# Design review: a nanobody against a bacterial DUF503 domain-containing protein

Target sequence: MPVVGLLSLELYLPNASSLKEKRMVLRSVKDRLRKFNIAIAETDHHNLWQRARLDVVAISTDTKTVDQALAAAENEIERVYPGLVCNSRVEFLT

Starting nanobody sequence: EVQLVESGGGVVQPGGSLRLSCAASGFTFSHYSMSWVRQAPGKGPEWVSYINRTGTRTRYADSVKGRFTISRDNSKNTLYLQMNSLRPEDTALYYCAKPDPGSFGGEFDLSSQGTLVTVSS

The predicted pose of the binder on its target:
């Protein structure tokens, strides 16, 4: 049976002074995560300059593999953009 | 129901140490990043420290960096804050916080009792 995990990330962008600057940071995040076997979308705060919500989905055959994939994605964001992630949580949908 | 219970506060002299604990129940503790937040008398809440879900990444406010260490034990559903080299300005009511989606920069659920730390000579 497939296991589906959802990682929800709240991002804080204190230096963003426009939606354009926010979109540049988010595009960079999405581009860096393309090498991972995950799907990613901005899901809230679209009209705010300094906040974003990203949701990341992974699917595999067991919970450990899904959690490891989501953790790897979260760790990459935290490595490249220290302090960008202000909250995170994981939910298993299956 | 979600419950967070802080303990370990007390009165210490400047330069002293305390270890705060936060016992969590009513949710899957290991699925959430956690933070410590403090509120000094007459001030608004101040973020102190953050730890990711697995405990592998931590962050600190500049005012406590090098003196405080956040940690967690997911097998015991417990969050910790080791506070060393305490200063009078660290006097505050300390809360652990489970993040609300969308909370950041002071949007913390501080409905628990907290634990009081008083640093005085």
């Amino acid at each position: 049976m497939p296991v589906v995990g959802l990682l929800s990330l709240e991002l804080y962008l204190p230096n963003a002074s426009s939606l354009k600057e926010k979109r540049m940071v988010l595009r960079s995040v999405k581009d860096r995560l393309r090498k991972f076997n995950i799907a990613i979308a901005e899901t809230d705060h679209h009209n705010l300059w300094q906040r974003a919500r990203l949701d990341v989905v992974a699917i595999s055959t067991d919970t450990k593999t899904v959690d490891q994939a989501l953790a790897a994605a979260e760790n990459e964001i935290e490595r490249v953009y220290p302090g960008l992630v202000c909250n995170s949580r994981v939910e298993f949908l299956t | 129901e979600v419950q967070l219970v802080e303990s370990g506060g007390g009165v210490v002299q400047p330069g002293g140490s305390l270890r705060l604990s936060c016992a969590a129940s009513g949710f899957t503790f290991s699925h959430y990043s956690m933070s410590w937040v403090r509120q000094a008398p007459g001030k608004g809440p101040e973020w102190v420290s953050y730890i990711n879900r697995t405990g592998t990444r931590t962050r600190y406010a500049d005012s406590v960096k090098g003196r405080f260490t956040i940690s967690r034990d997911n097998s015991k559903n417990t969050l910790y804050l080791q506070m060393n080299s305490l200063r009078p300005e660290d006097t505050a009511l300390y809360y652990c916080a489970k993040p609300d989606p969308g909370s950041f920069g002071g949007e913390f659920d501080l409905s628990s009792q907290g634990t009081l730390v008083t640093v005085s000579s």

The target, a bacterial DUF503 domain-containing protein, presents a strand running through Cys86 to Phe92 beside a helix bearing the acidic Asp67, Glu74 and Glu78. In the starting binder, His31 and Ser33 pair with the strand's backbone, while Tyr50, Arg53 and Arg57 meet the helix.

All structures here, and all gains, losses and ties in binding, are computed estimates rather than measurements. Numbering is sequential along each chain and follows no antibody scheme. Each design changes the binder and is ranked against the parent sequence, the best so far.

## Design 1

Between the parent sequence and the His31→Tyr, Arg53→Leu, Gly102→Glu variant, the better predicted binder is the parent. There, binder His31 hydrogen-bonds to target Val90, and binder Arg53 forms salt bridges with target Asp67 and Glu74. Leucine cannot pair with those acids, a plausible cost, though the variant has no reliable pose to inspect.

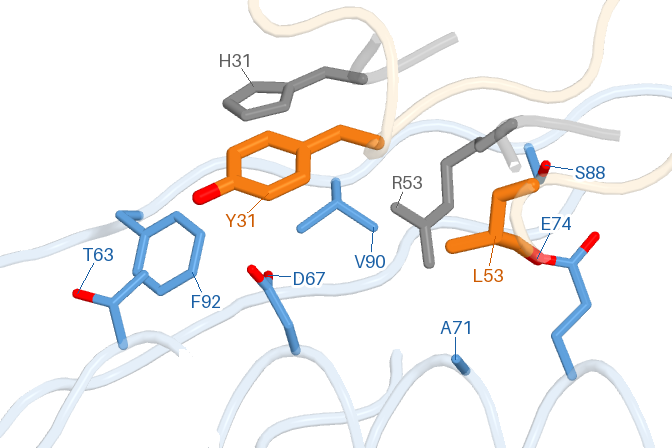
Arg53→Leu and His31→Tyr, with old side chains gray, new ones orange, and target residues including Asp67, Glu74 and Val90 blue. These views use one predicted model apiece and draw its polar contacts as dashes; only those that persist from model to model count as bonds in the text.

## Design 2

Together, Ser33→Thr, Tyr50→Ile and Phe104→Trp are a large setback for predicted binding. In the parent, Ser33 bonds to target Ser88, Tyr50 bonds to target Glu78, and Phe104 rests on target Tyr12. The variant's placement is uncertain, but isoleucine lacks the hydroxyl that reaches Glu78.

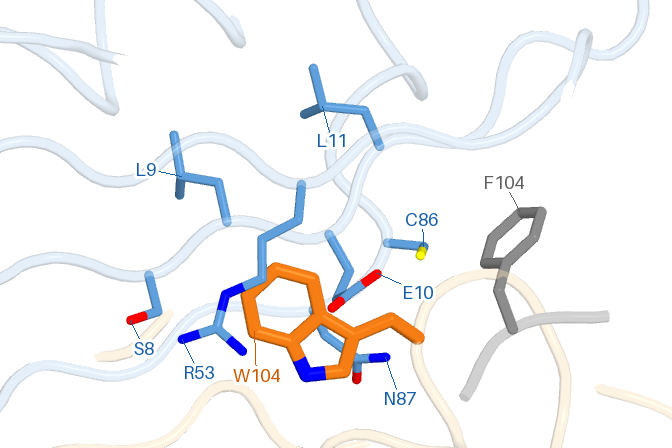
Phe104→Trp, laid onto the parent's pose, near target Ser8, Glu10 and Asn87.

## Design 3

With Arg53→Ile, Pro99→Ser and Ser103→Gly, modelled binding trails that of the parent sequence. Binder Pro99 normally sits against target Asn87, while Ser103 only grazes the target. No dependable pose emerges, so removal of the arginine's salt bridges is again only a suspected cause.

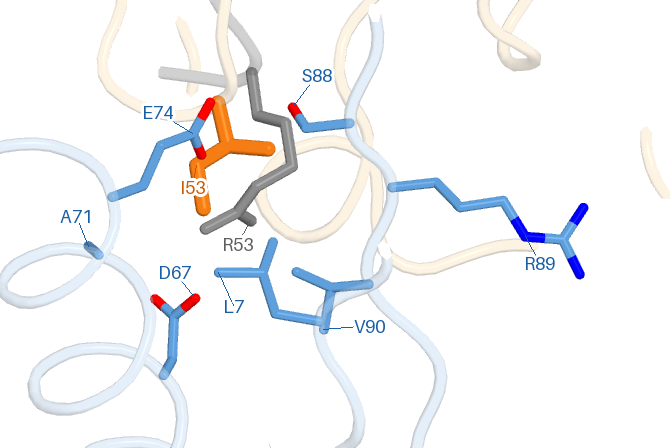
Arg53→Ile with target Asp67, Glu74 and Val90.

## Design 4

The changes are Arg57→Tyr, Gly102→Asp and Ser103→Asn, and the computed verdict is stabilizing. Position 57 gives up its salt bridge to target Glu78, but the tyrosine lies along Asn75, Glu78 and Arg79 and hydrogen-bonds to the Arg79 backbone. Binder Thr56 gains a bond to target Asn75, while binder Arg53 leaves target Arg89.

Neither Asp102 nor Asn103 holds a steady contact, so the gain probably comes from an aromatic ring suiting this mixed-charge helix surface. This variant becomes the parent sequence.

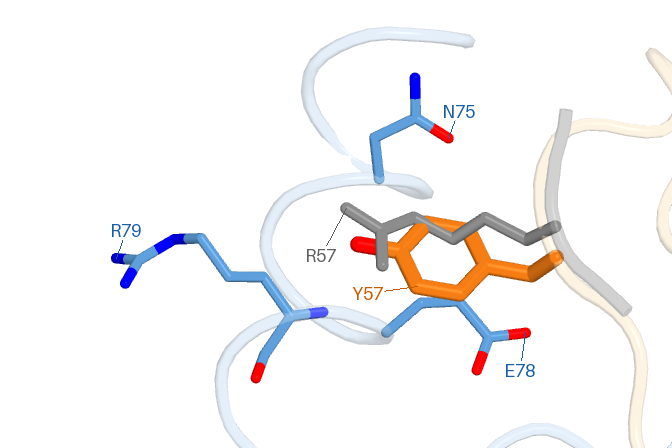
Arg57→Tyr with target Asn75, Glu78 and Arg79.

## Design 5

Of the parent sequence and the Tyr32→Gly, Tyr50→Asp, Phe104→Leu variant, the parent is predicted to bind far better. Its Tyr32 leans on target Arg89, Tyr50 on Cys86, and Phe104 across Ser8 to Glu10, Asn87 and Ser88. Removing all three rings probably strips away much of that packing, although the variant cannot be placed with confidence.

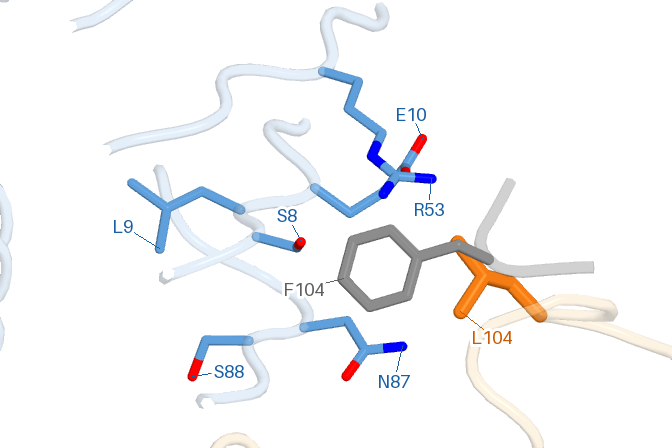
Phe104→Leu with target Ser8, Glu10 and Asn87.

## Design 6

Introducing Tyr50→His, Pro99→Ser and Pro101→Glu sets predicted binding back sharply. The parent's Tyr50 and Pro99 touch target Cys86 and Asn87. Replacing two prolines may also loosen the binder's long loop, but there is no trustworthy pose to check.

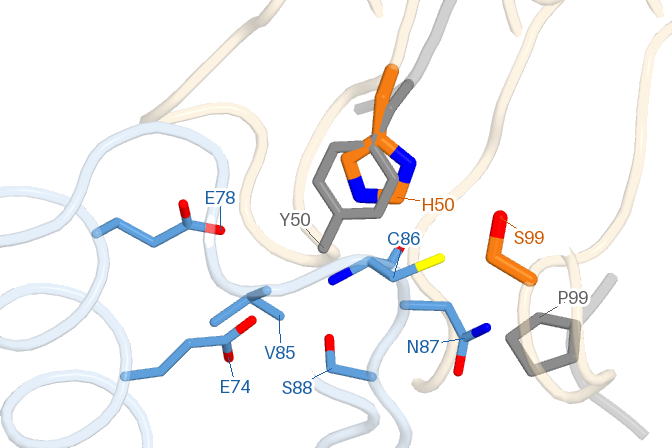
Tyr50→His and Pro99→Ser with target Glu78, Cys86 and Asn87.

## Design 7

For the Tyr57→His, Arg59→Val, Phe104→His variant, expected binding resembles that of the parent sequence, which stays. His57 touches target Glu78 and Pro82. Val59 keeps contact with target Gly83 but loses the bond to the Val85 backbone, and His104 trades strand packing for a backbone hydrogen bond with target Arg51. A new bond from binder Asn52 to Glu78 may help offset the losses.

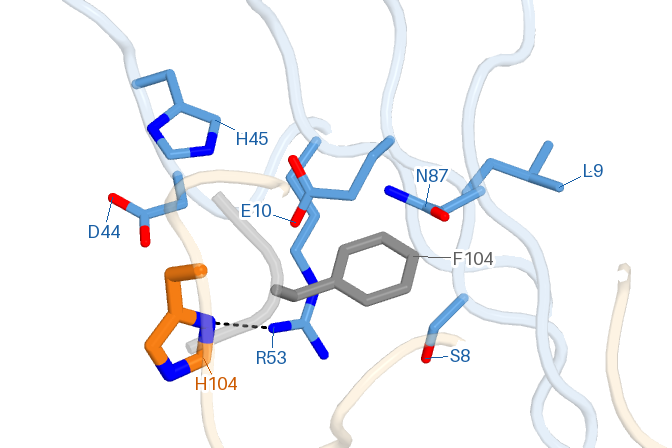
Phe104→His with target Glu10, His45 and Asn87.

## Design 8

For His31→Tyr, Tyr57→Lys and Gly105→Trp, the prediction is strongly destabilizing. These positions hold the parent against target Val90 and Phe92, the helix, and Arg51, respectively. Tryptophan may not fit where glycine does, but the variant's pose is unresolved and the cause remains open.

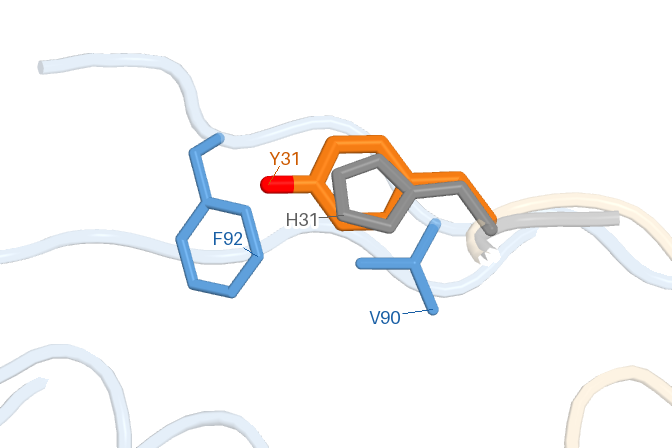
His31→Tyr with target Val90 and Phe92.

## Design 9

Set against the Ser33→Tyr, Tyr50→His, Pro99→Ser variant, the parent sequence is the better predicted binder. Tyr33 bonds to target Glu78 and the Val85 backbone, but the backbone pairing with Ser88 disappears. His50 and Ser99 only brush the strand. The pose shifts and binder Arg53 loses its salt bridge to target Asp67, suggesting that the larger residue at 33 gains contacts at the expense of alignment.

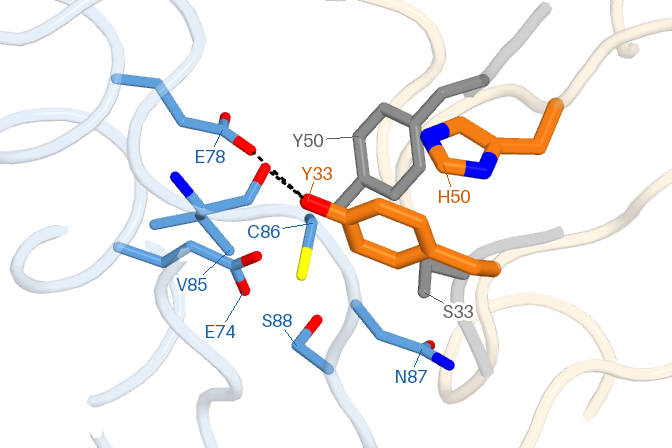
Ser33→Tyr and Tyr50→His with target Glu78, Val85 and Ser88.

## Design 10

In this binder, Arg53→Gly, Pro101→Arg and Phe104→Met are a setback for modelled binding. Gly53 loses the salt bridges to target Asp67 and Glu74. Arg101 pairs with target Glu91 but also approaches the like-charged Arg89, while Met104 retains some strand packing. The new ion pair apparently does not repay the losses.

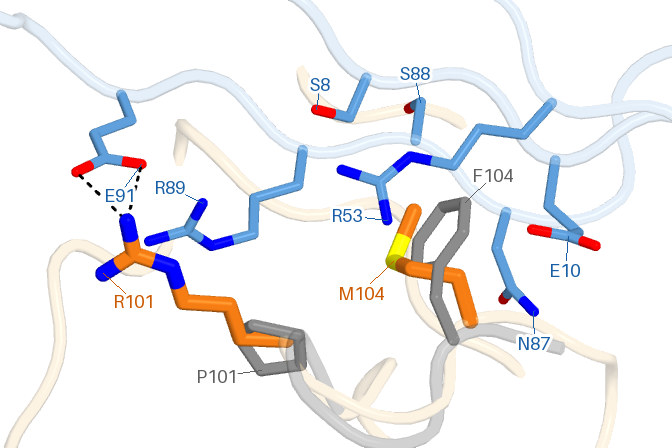
Phe104→Met and Pro101→Arg with target Asn87, Arg89 and Glu91.

## Design 11

Predicted binding by the His31→Asn, Tyr32→Arg, Arg59→Tyr variant falls behind that of the parent sequence. Asn31 keeps backbone pairing with target Val90 but loses the additional hydrogen bond and the Phe92 contact. Arg32 puts positive charge beside target Arg89. These costs seem to outweigh new bonds from binder Tyr59, Ser33 and Asn52 to target Gly83, Asn87 and Glu78, respectively.

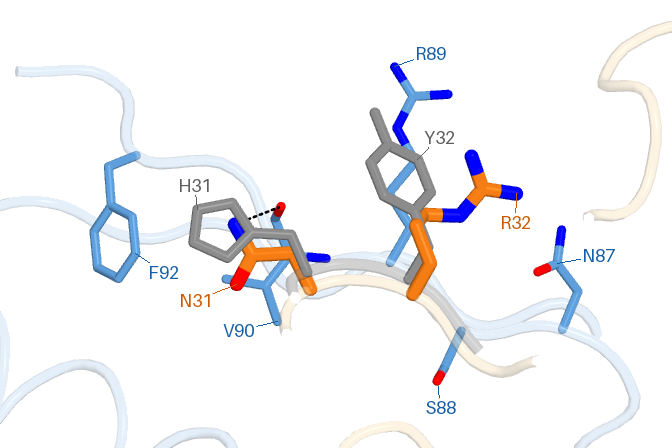
His31→Asn and Tyr32→Arg with target Arg89, Val90 and Phe92.

## Design 12

The changes Arg53→Thr, Arg59→Ile and Gly105→Glu are computed to be severely destabilizing. In the parent, Arg53 pairs with the helix acids and Arg59 bonds to the backbone of target Val85. The variant has no convincing pose, but removing two positive charges and adding a negative one probably suits the acidic helix poorly.

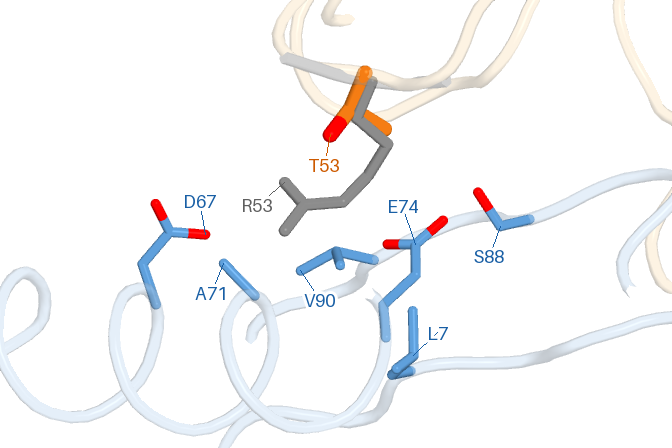
Arg53→Thr, laid onto the parent's pose, near target Asp67 and Glu74.

## Design 13

Between the Ser33→Thr, Tyr50→Leu, Arg53→Tyr variant and the parent sequence, the prediction favors the parent by a wide margin. Tyrosine cannot replace the salt bridges to target Asp67 and Glu74, and branched threonine might crowd the pairing with target Ser88. Both are inferences, since the new arrangement is uncertain.

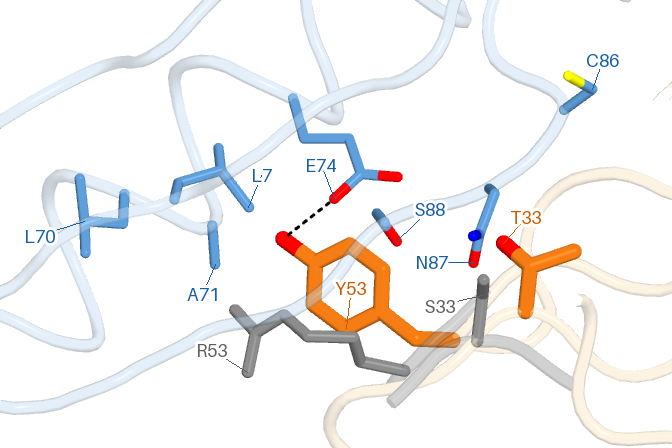
Arg53→Tyr and Ser33→Thr with target Leu70, Glu74 and Ser88.

## Design 14

Together, Asn103→Ser, Glu107→Asp and Phe108→Tyr are neutral for predicted binding, and the parent sequence is retained. Ser103 just grazes target Asn87, and positions 107 and 108 make no lasting target contact before or after. That fits conservative changes outside the core of the interface.

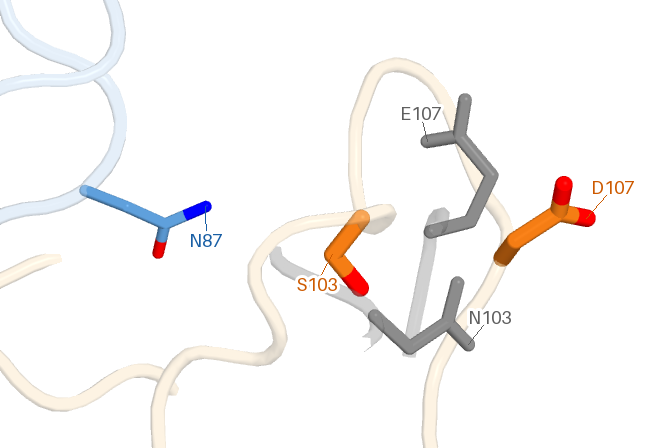
Asn103→Ser and Glu107→Asp with target Asn87, the parent laid onto the new pose.

## Design 15

With His31→Gln, Tyr32→His and Tyr50→His, computed binding lags far behind that of the parent sequence. The original residues line the target strand at Val90, Phe92, Arg89 and Cys86. Altering them together may undermine that fit, though no reliable pose shows how.

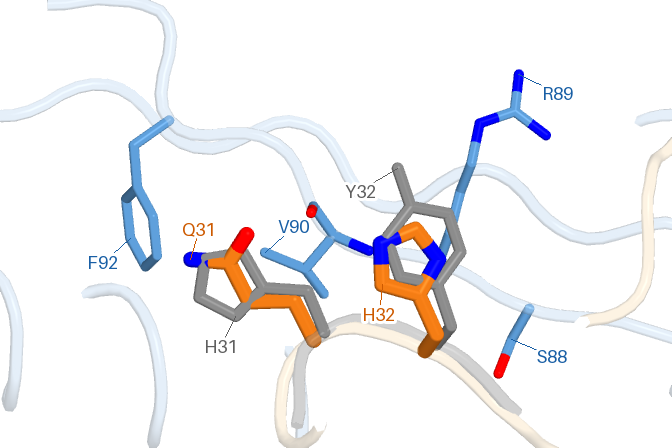
His31→Gln and Tyr32→His with target Arg89, Val90 and Phe92.

## Design 16

For Thr56→Gln, Asp102→Gly and Phe104→Gln, the predicted verdict is stabilizing. Gln56 preserves the hydrogen bond to target Asn75, and position 102 still has no steady contact. Gln104 gives up the phenylalanine's strand packing and only skims target His45 and Arg51.

Elsewhere, binder Tyr50 now touches and hydrogen-bonds to target Glu78, and binder Asn52 bonds to Asn75. Better seating on the helix may explain the gain, which cannot be assigned to one change. This variant becomes the parent sequence.

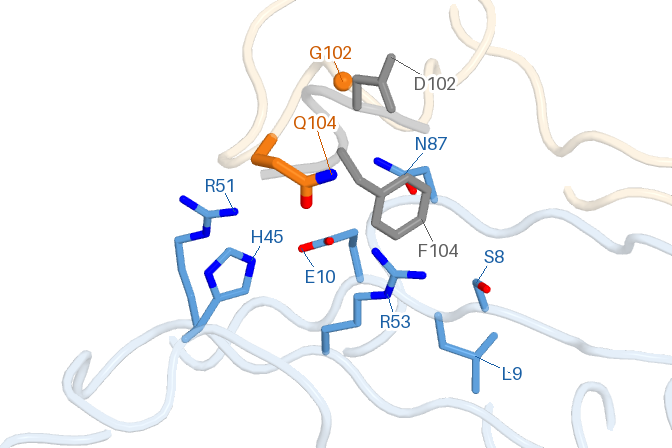
Phe104→Gln and Asp102→Gly with target Glu10, His45 and Arg51.

## Design 17

Of the parent sequence and the Tyr57→Arg, Arg59→His, Gly105→Phe variant, the parent is much the better predicted binder. Arg57 touches target Glu78 but no longer Asn75 or Arg79. His59 loses the Glu78 salt bridge and Val85 bond that Arg59 makes in this parent, and binder Tyr50 stops packing against Glu78. Phe105 reaches target Tyr12, Arg51 and Cys86, apparently too little to compensate.

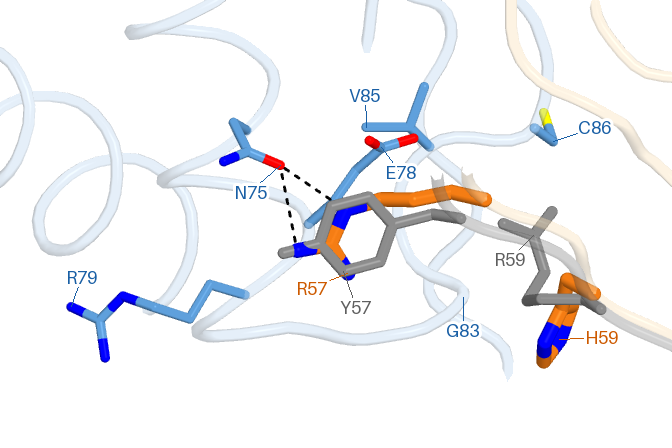
Tyr57→Arg and Arg59→His with target Glu78, Arg79 and Val85.

## Design 18

Introducing Tyr32→Gln, Tyr57→Glu and Pro99→Gln is a major setback for expected binding. Both glutamines maintain contact with the target strand, and Gln32 and Ser33 add bonds to target Asn87. Glu57, however, sits next to target Glu78, and binder Tyr50 loses its hold on that residue. Repulsion between the two acids is the likeliest explanation.

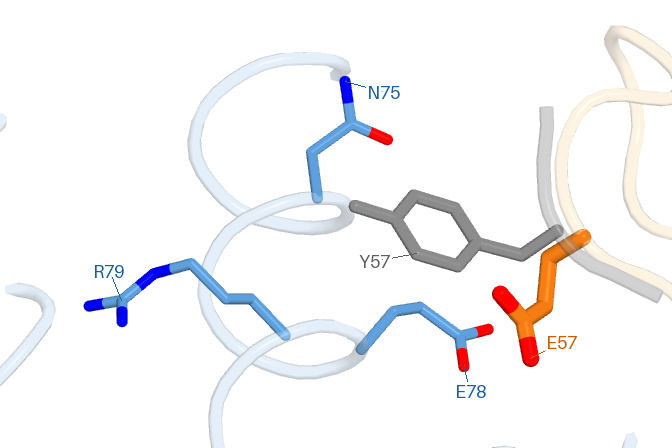
Tyr57→Glu with target Asn75, Glu78 and Arg79.

## Design 19

Modelled binding by the Gln56→Leu, Asn103→Ser, Gly106→Leu variant surpasses that of the parent sequence. Leu56 gives up the hydrogen bond to target Asn75, and Ser103 has no steady contact. Leu106 rests against target Arg51, where glycine made no lasting contact. Packing along the arginine's aliphatic stem is a plausible source of the gain, though no variant isolates it. All three changes are carried forward.

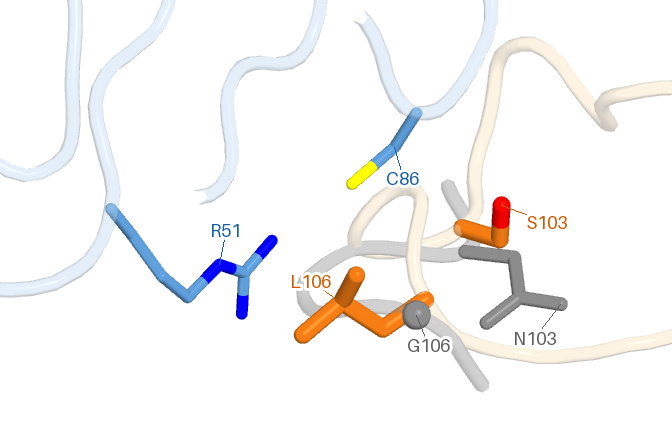
Gly106→Leu and Asn103→Ser with target Arg51 and Cys86.

## The highest-ranked design

Design 19 ranks best overall: EVQLVESGGGVVQPGGSLRLSCAASGFTFSHYSMSWVRQAPGKGPEWVSYINRTGLYTRYADSVKGRFTISRDNSKNTLYLQMNSLRPEDTALYYCAKPDPGSQGLEFDLSSQGTLVTVSS

It differs from the start by Thr56→Leu, Arg57→Tyr, Phe104→Gln and Gly106→Leu, with positions 102 and 103 back at their starting residues. It is predicted to bind far better than the start, with moderate confidence in the modelled interface.

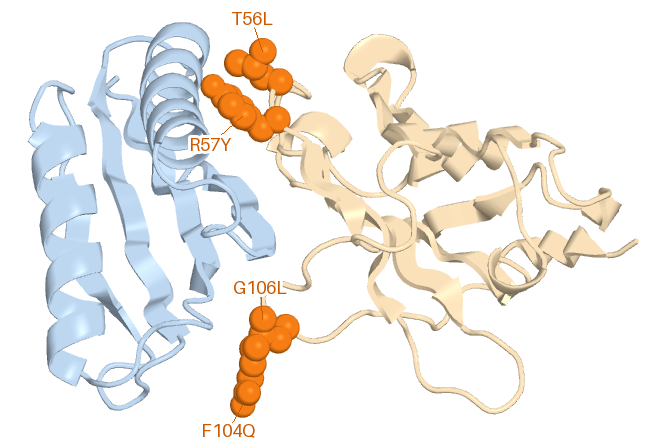
The whole final complex, with the target pale blue, the binder pale orange, and side chains that differ from the start as orange spheres.

## What this target wants from a binder

Along the target strand, the predictions favor backbone pairing from binder His31 to Val90 and from a small Ser33 to Ser88, supported by the rings of Tyr32 on Arg89 and Pro99 on Asn87. At the helix, they favor a positive binder Arg53 between target Asp67 and Glu74, and the Tyr50 hydroxyl on Glu78. Every design that alters one of these binder positions ranks lower, though always with other changes present.

The highest-ranked model also lays aromatic Tyr57 along the helix, bonds Asn52 to target Asn75, and directs Arg59 to target Glu78 and Val85, although His57 with Val59 is tolerated in one combination. In the long loop, it combines a small Gly105 with a hydrophobic Leu106 against target Arg51. Position 104 need not be aromatic, and position 56 need not form a hydrogen bond.

The predictions disfavor combinations that remove the charge at binder position 53, enlarge 33 or 105, or bring like charges together, such as an acid at 57 beside target Glu78 or arginine at 32 or 101 beside target Arg89.